# Binding an exposed strand on a germin-like protein

An exposed β-strand poses an awkward chemical problem. Its backbone offers hydrogen bonds that a partner must win from water, while its side chains mix greasy surfaces with charges that are costly to bury. That was the situation at this site on a germin-like protein from the BOP clade of grasses.

Target sequence: MELDVAEWPGVNTLGVSMNRVDFAPGGTNPPHVHPRATEVGIVLRGELLVGIIGTLDTGNRYYSKVVHAGETFVIPRGLMHFQFNVGKTEATMVVSFNSQNPGIVFVPLTLFGSNPPIPTPVLVKALRVDTGVVELLKSKFTGGY

Starting minibinder, 66 residues: RREFLDEDDVRELKEALRAGDDRRAERVARRMARRNRRRRGWRPRFRLIARRFFGGDVYIYQFIFV

Computed backbone of the complex, before any changes:
Amino acid sequence: MELDVAEWPGVNTLGVSMNRVDFAPGGTNPPHVHPRATEVGIVLRGELLVGIIGTLDTGNRYYSKVVHAGETFVIPRGLMHFQFNVGKTEATMVVSFNSQNPGIVFVPLTLFGSNPPIPTPVLVKALRVDTGVVELLKSKFTGGY
Amino acid sequence: RREFLDEDDVRELKEALRAGDDRRAERVARRMARRNRRRRGWRPRFRLIARRFFGGDVYIYQFIFV
Repeated sequence: MELDVAEWPGVNTLGVSMNRVDFAPGGTNPPHVHPRATEVGIVLRGELLVGIIGTLDTGNRYYSKVVHAGETFVIPRGLMHFQFNVGKTEATMVVSFNSQNPGIVFVPLTLFGSNPPIPTPVLVKALRVDTGVVELLKSKFTGGY
Repeated sequence: RREFLDEDDVRELKEALRAGDDRRAERVARRMARRNRRRRGWRPRFRLIARRFFGGDVYIYQFIFV
């Protein structure tokens, strides 16, 4: 058996991390946030619609761009964003974070799939919809994504 | 190759994830990280975590560098 430094607990001090993400056609990395890091990405294959929603003081401004193979994008720390494969073939991106532990909050999962659940009356008020709509949405996330 | 990972290894990892075989997926990911370190001295060392999301529409391969 060979052990290396990477397999020992508590040794991760480089301050960066990276993901590769593969998307089927129509695949979506749904609206989410990385609370502890800025994200820089490059699309390696295909084309991804990358969307970012600004803060309330920007009017929740929606910025988007179709990012083609070889092109890059930046997600400022803490902003809600998504990627969506607008092509007819698999897309691939690689993203880097300026943290080894960027965190991730998937917005639909936090609203409708938390454990324990957010009380339905809170979501009725927040979303301005009836109880039945909230309960339907919660039923879609009973096991996460 | 332009990609970070050997595509044959990626295929095996996807197969394990599709089957819900989390232990196999972890073993494959660990093997990929160990093989990369031993065979590619100029590449950064990493732990690899792979997840299948959203009904198989998205696969995420997270590199935790050390």

Every structure and outcome here is computed, so each ranking reflects a prediction and no experiment. Target residues are always labelled as such; all others belong to the binder.

Initially, the binder's second strand paired with the target's backbone at M18, R20, D22 and A24, while its first helix and N-terminal loop lay over nearby side chains. A script chose the mutations, applying each set to the running best.

## Step 1: E3Y, P44I, Q62H

E3, in the N-terminal loop, formed a salt bridge with target R45. P44 had no lasting contact, and Q62, on the second strand, grazed target M18 and N19. The mutant ranked better and became the running best.

Y3 lay against target R20, L44 and T92, H62 hydrogen-bonded to target N19 and the backbone of target M18, and I44 stayed clear. Either the added packing or the hydrogen bonds could have helped, though the pose also shifted.

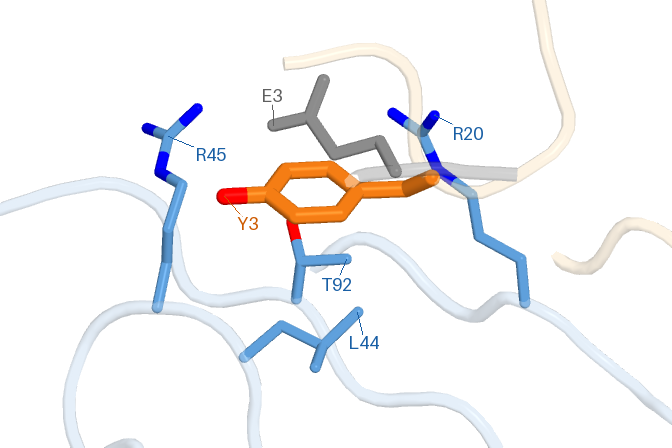
E3Y beside target R20, L44, R45 and T92, with the old side chain gray, the new one orange and target residues blue. These views use one predicted model apiece and draw its polar contacts as dashes; a bond that most other predictions lack is treated as absent in the text.

## Step 2: R52K, I60K, I64M

R52, on the first strand, paired backbones with target M1. On the second, I60 rested on target N19 and V21, and I64 skimmed the region around target V16. The ranking hardly moved, and the running best stood.

In a shifted pose, K52 lost its pairing and M64 only brushed target N12. K60 stayed against target V21 and hydrogen-bonded to target N29, so losses and gains may have cancelled.

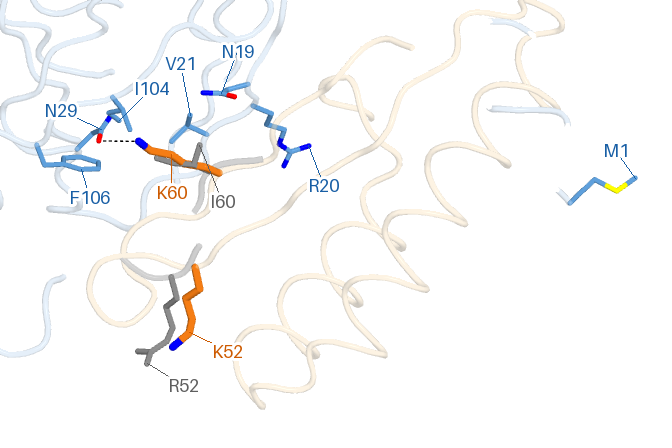
I60K and R52K with target residues including M1, N19, V21 and N29.

## Step 3: A33E, F63L, V66Q

A33, in the second helix, grazed target V5. F63 both paired with and packed against target M18, and the terminal V66 touched target V11 and T13. This combination came out ahead in the prediction and was carried forward.

L63 kept the backbone pairing, but all three positions lost some contact, which leaves the gain unexplained locally. The pose moved again, with V10 settling on target R20 and Y3 hydrogen-bonding to it.

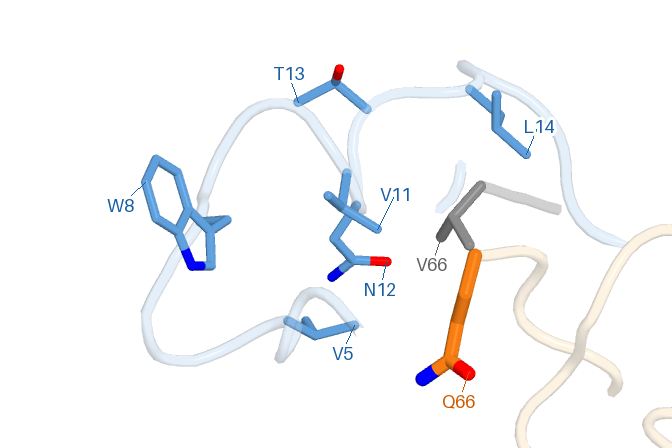
V66Q near target V11, N12, T13 and L14.

## Step 4: Y3Q

Y3 now lay on target L44 and R45 and made a backbone hydrogen bond with target R20. The glutamine variant was a poorer predicted binder and was dropped.

Q3 held no steady contact. A flexible, polar side chain probably could not anchor the loop on this patch of leucine and arginine carbons.

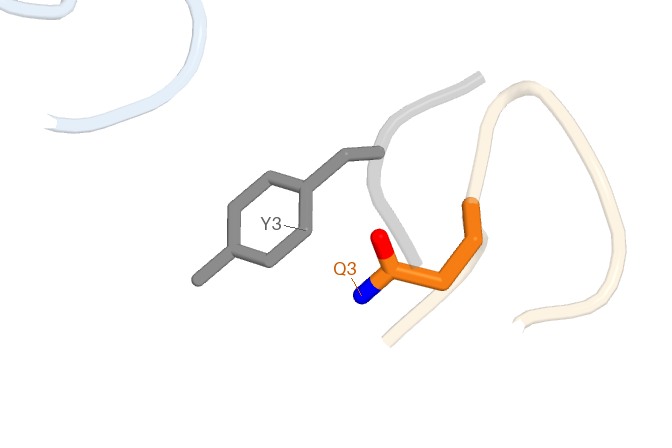
Y3Q, with the old binder superposed on the new pose and no target residue near enough to draw.

## Step 5: Y3L

The same tyrosine, on target L44 and R45, was changed to leucine. The two designs ranked about level, so tyrosine stayed.

L3 of the binder kept the backbone hydrogen bond and packed against target R20, L44, R45 and T92. Together with the glutamine result, this suggested that hydrophobic bulk mattered here more than the ring or its hydroxyl.

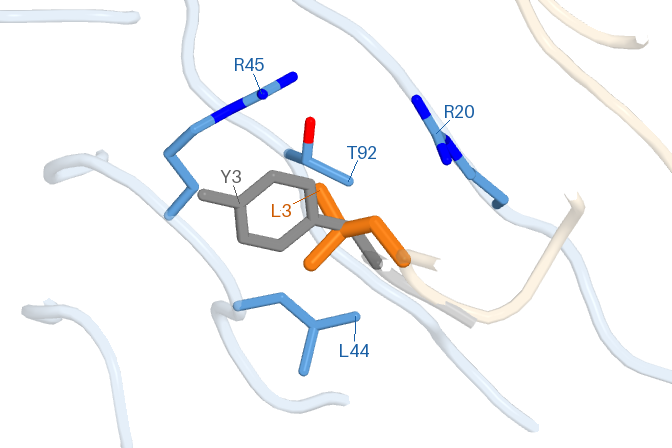
Y3L among target R20, L44, R45 and T92.

## Step 6: V10K, I60V

V10, in the first helix, leaned on target R20, while I60 covered target N19 and V21. The double mutant ranked far worse and was discarded.

No reliable pose emerged. Lysine may have been repelled by the target's arginine, or valine may have covered too little, but the two effects could not be separated.

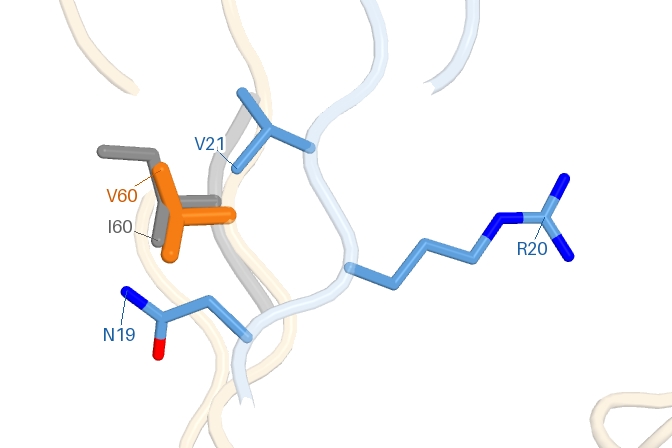
I60V with target N19, R20 and V21.

## Step 7: Y61K

Y61 sat in the middle of the paired strand, sharing backbone hydrogen bonds with target R20. It packed on target R20 and D22 and also hydrogen-bonded to the latter. With lysine, the design fell far behind in the prediction, and Y61 was retained.

The complex could not be placed with confidence. Lysine might seem a good partner for the aspartate, but it probably sacrificed the ring's broad packing while bringing positive charge beside the arginine.

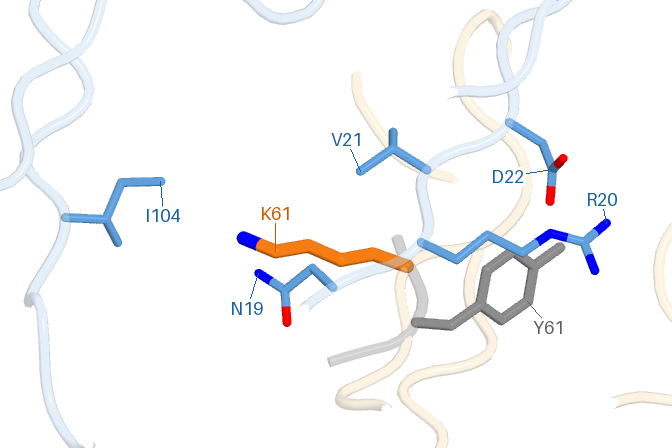
Y61K with target residues including R20, V21 and D22.

## Step 8: L5V, I60M

L5, in the N-terminal loop, touched target R20, and I60 again lay on target N19 and V21. The result was a much poorer predicted binder, leaving the running best unchanged.

With no dependable pose, contacts offered no explanation. Since lysine had been tolerated at position 60 in step 2, a strict need for isoleucine seemed unlikely.

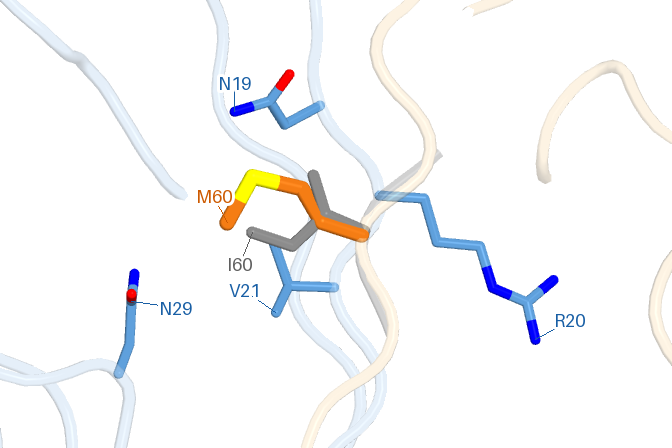
I60M with target N19, R20, V21 and N29.

## Step 9: F4L, V58L

F4 rested on target M18 and V94, and V58, early in the second strand, touched target F23. The pair of leucines ranked better and became the running best.

L4 kept the same partners, while L58 extended across target V21, F23, T28 and N29. F53 also gained contact with target Y145. The longer reach at position 58 was a plausible cause, although neither mutation was tested alone.

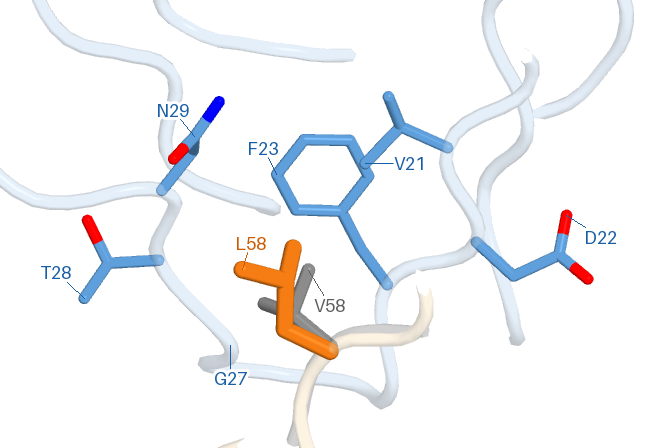
V58L beside target V21, F23, T28 and N29.

## Step 10: L4F, L63F, Q66A

L4 packed on target M18 and V94, L63 paired with the backbone of target M18, and Q66 grazed target V11 and L14. The mutant came out behind in the prediction and was set aside.

F63 added packing on target M18 and N19, but F4 lost target V94 and L58 lost target T28. A66 changed little. The two restored rings may have seated the binder less well.

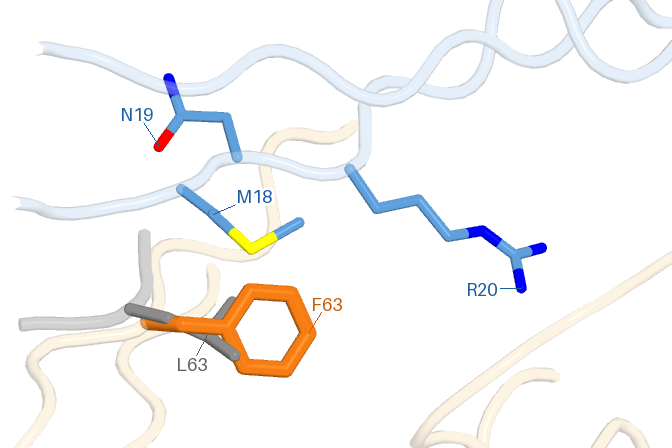
L63F with target M18, N19 and R20.

## Step 11: R1S

R1, at the binder's N-terminus, had no persistent partner on the target. Serine left the ranking essentially unchanged and was not adopted.

S1 was equally detached, as expected of a position outside the interface.

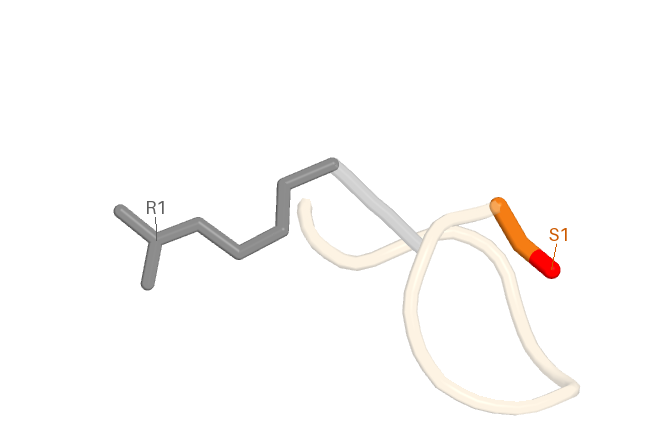
R1S, with the old binder overlaid on the new pose and no target residue within drawing distance.

## Step 12: R1K, L58K, F65W

R1 was free, L58 covered target V21, F23, T28 and N29, and F65 lay along target V16, S17 and M18. This design ranked far worse and was not kept.

K1 remained free. K58 hydrogen-bonded to target N29 but lost target T28, and W65 lost target M18. Placing a charge beside the target's valine and phenylalanine may have been costly, as may the bulkier ring at position 65.

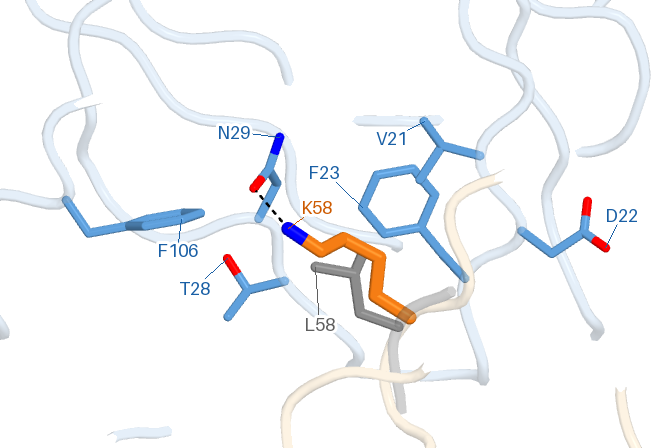
L58K with target residues including V21, F23, T28 and N29.

## Step 13: Y3R, L4F, Q66V

Y3 was lodged against target L44, R45 and T92, L4 touched target M18 and V94, and Q66 made only glancing contact. The mutant was a far poorer predicted binder, so the running best remained.

R3 had no stable contact, whereas F4 packed on target M18, R20 and V94, and V66 on target V11. Repulsion from target R20 and R45 made the new arginine the likeliest culprit, though it was not isolated.

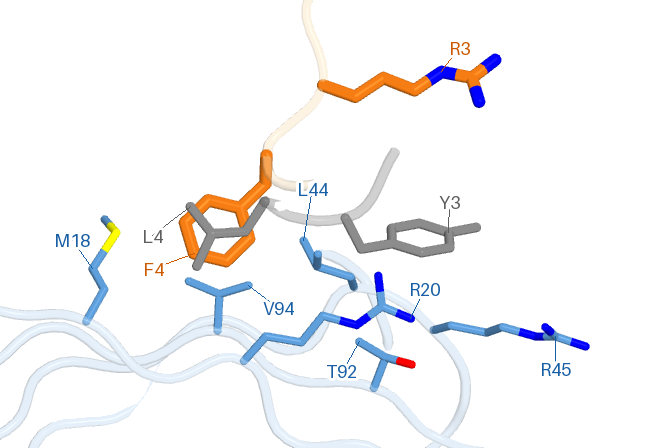
L4F and Y3R with target M18, R20, L44, R45, T92 and V94.

## Step 14: K14R, F53V, Y59L

K14, on the first helix, formed salt bridges with target D22 and E90, close to target R20 and R45. F53 touched target Y145, and Y59 paired with the backbone of target D22. These changes ranked worse and were dropped.

V53 and L59 kept their predecessors' contacts, but R14 lost the bridge to target E90, and Y61 lost its hydrogen bond to target D22. A weakened polar network may have accounted for the decline.

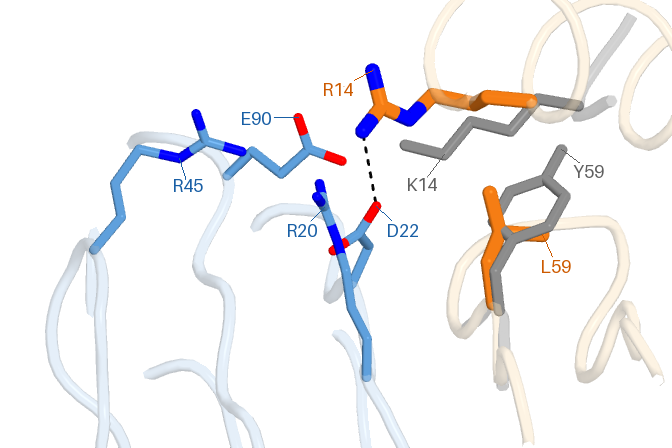
K14R and Y59L with target R20, D22, R45 and E90.

## Step 15: L4Q, V10I, G41R

L4 sat on target M18 and V94, V10 on target R20, and G41 in a loop without steady contact. The design came out far behind in the prediction and was discarded.

I10 still touched target R20 and R41 remained free, but Q4 disengaged, and Y3 lost its backbone hydrogen bond. A polar residue at position 4 probably loosened the loop from its hydrophobic footing.

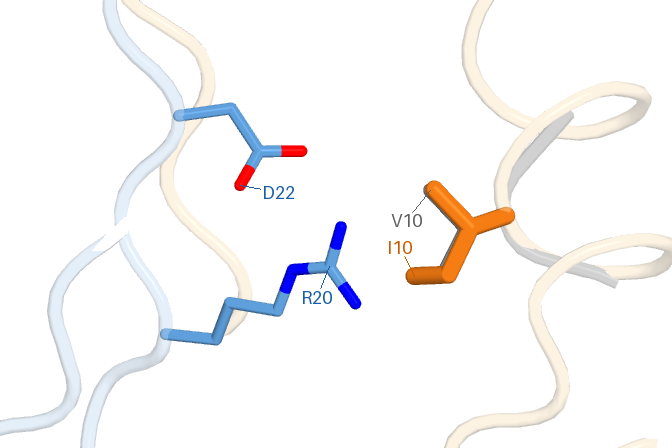
V10I beside target R20 and D22.

## Step 16: W42G

W42, in the loop before the first strand, made no sustained contact with the target. The glycine variant was a better predicted binder and took over as the running best.

G42 made no contact either, although F53 gained packing on target F106. The benefit was presumably indirect, perhaps a more relaxed loop, but the contacts did not establish a cause.

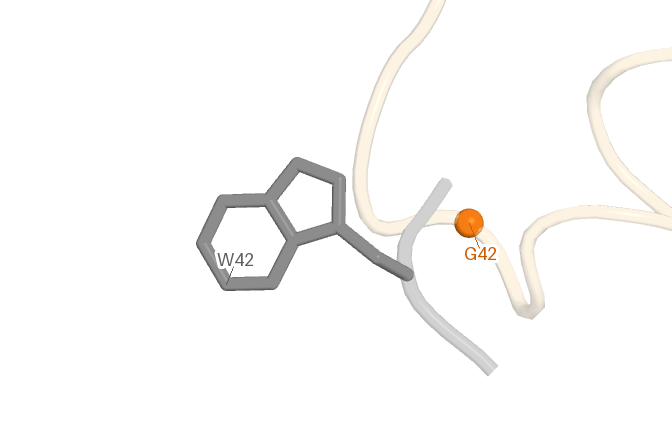
W42G, with the old binder superposed on the new pose and no target residue close enough to show.

## Step 17: L5F, R18D, F53L

L5 brushed target R20, R18 in the first helix had no steady partner, and F53 lay against target F106 and Y145. The mutant ranked about the same and was not taken forward.

F5 packed on target R20 and D18 stayed free. L53 kept only target Y145, but F54 picked up target F106, possibly compensating.

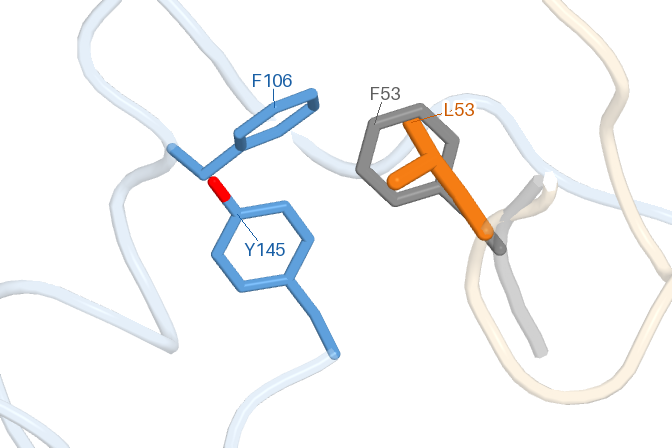
F53L with target F106 and Y145.

## Step 18: V10D, I49Y, R51V

V10 rested on target R20. On the first strand, I49 packed on target E2 and L3, and R51 on target M1. The mutant ranked far worse and was rejected.

D10 formed a salt bridge with target R20 but sat near the like-charged target D22, and E7 lost its own bridge to that arginine. Y49 and V51 only grazed the target's N-terminal segment. Charge conflict and lost packing could both have contributed.

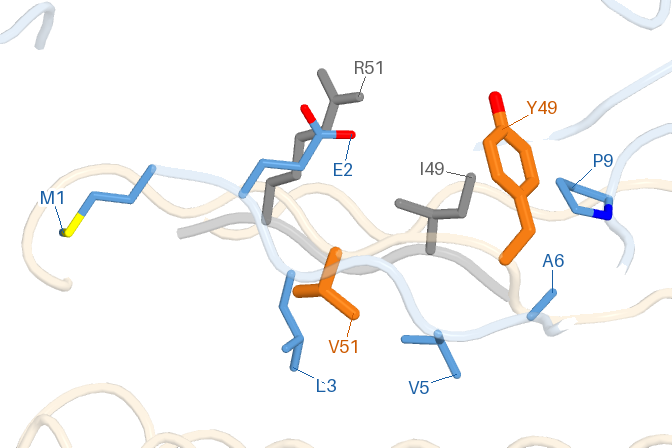
I49Y and R51V with target residues including M1, E2, L3 and V5.

## What this target wants from a binder

The overall best was the design from step 16, carrying E3Y, F4L, A33E, W42G, P44I, V58L, Q62H, F63L and V66Q. It ranked far better than the start, with a confidently predicted interface.

Final sequence: RRYLLDEDDVRELKEALRAGDDRRAERVARRMERRNRRRRGGRIRFRLIARRFFGGDLYIYHLIFQ

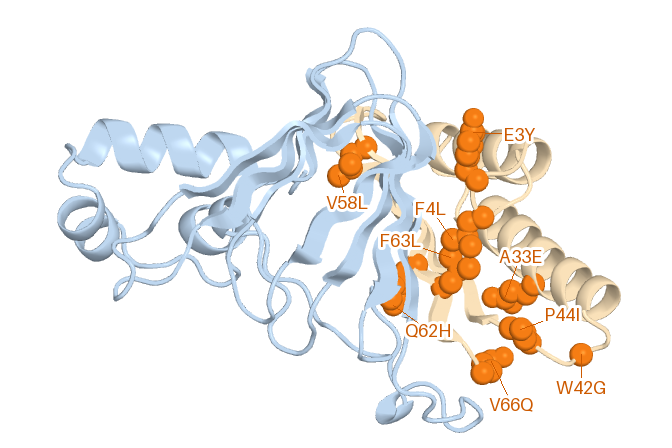
The final complex, with the target pale blue, the binder pale orange and side chains that differ from the start as orange spheres.

The predictions favored a strand that paired through positions 57, 59, 61 and 63 with the target's backbone from A24 to M18. Along it, they favored tyrosine at 61 over target R20 and D22, the clearest single-residue preference. Leucine at 58 against target V21 and F23, and histidine at 62 hydrogen-bonding to target N19, both arrived in better-ranked combinations.

Around the strand, the predictions favored hydrophobic anchors: tyrosine or leucine at 3 on target L44 and R45, and leucine at 4 on target M18 and V94. The best design also kept V10 on target R20, I49 and R51 against the target's N-terminus, and F53 and F54 by target Y145. E7 bridged to target R20, and K14 to target D22 and E90. Away from the interface, glycine was preferred to tryptophan at 42.

The predictions argued most directly against glutamine at 3 and lysine at 61. More tentatively, because other mutations came with them, they disfavored arginine at 3, glutamine at 4, either charge at 10 and lysine at 58. Near the target's arginines, covering their carbon chains generally looked safer than adding another charge.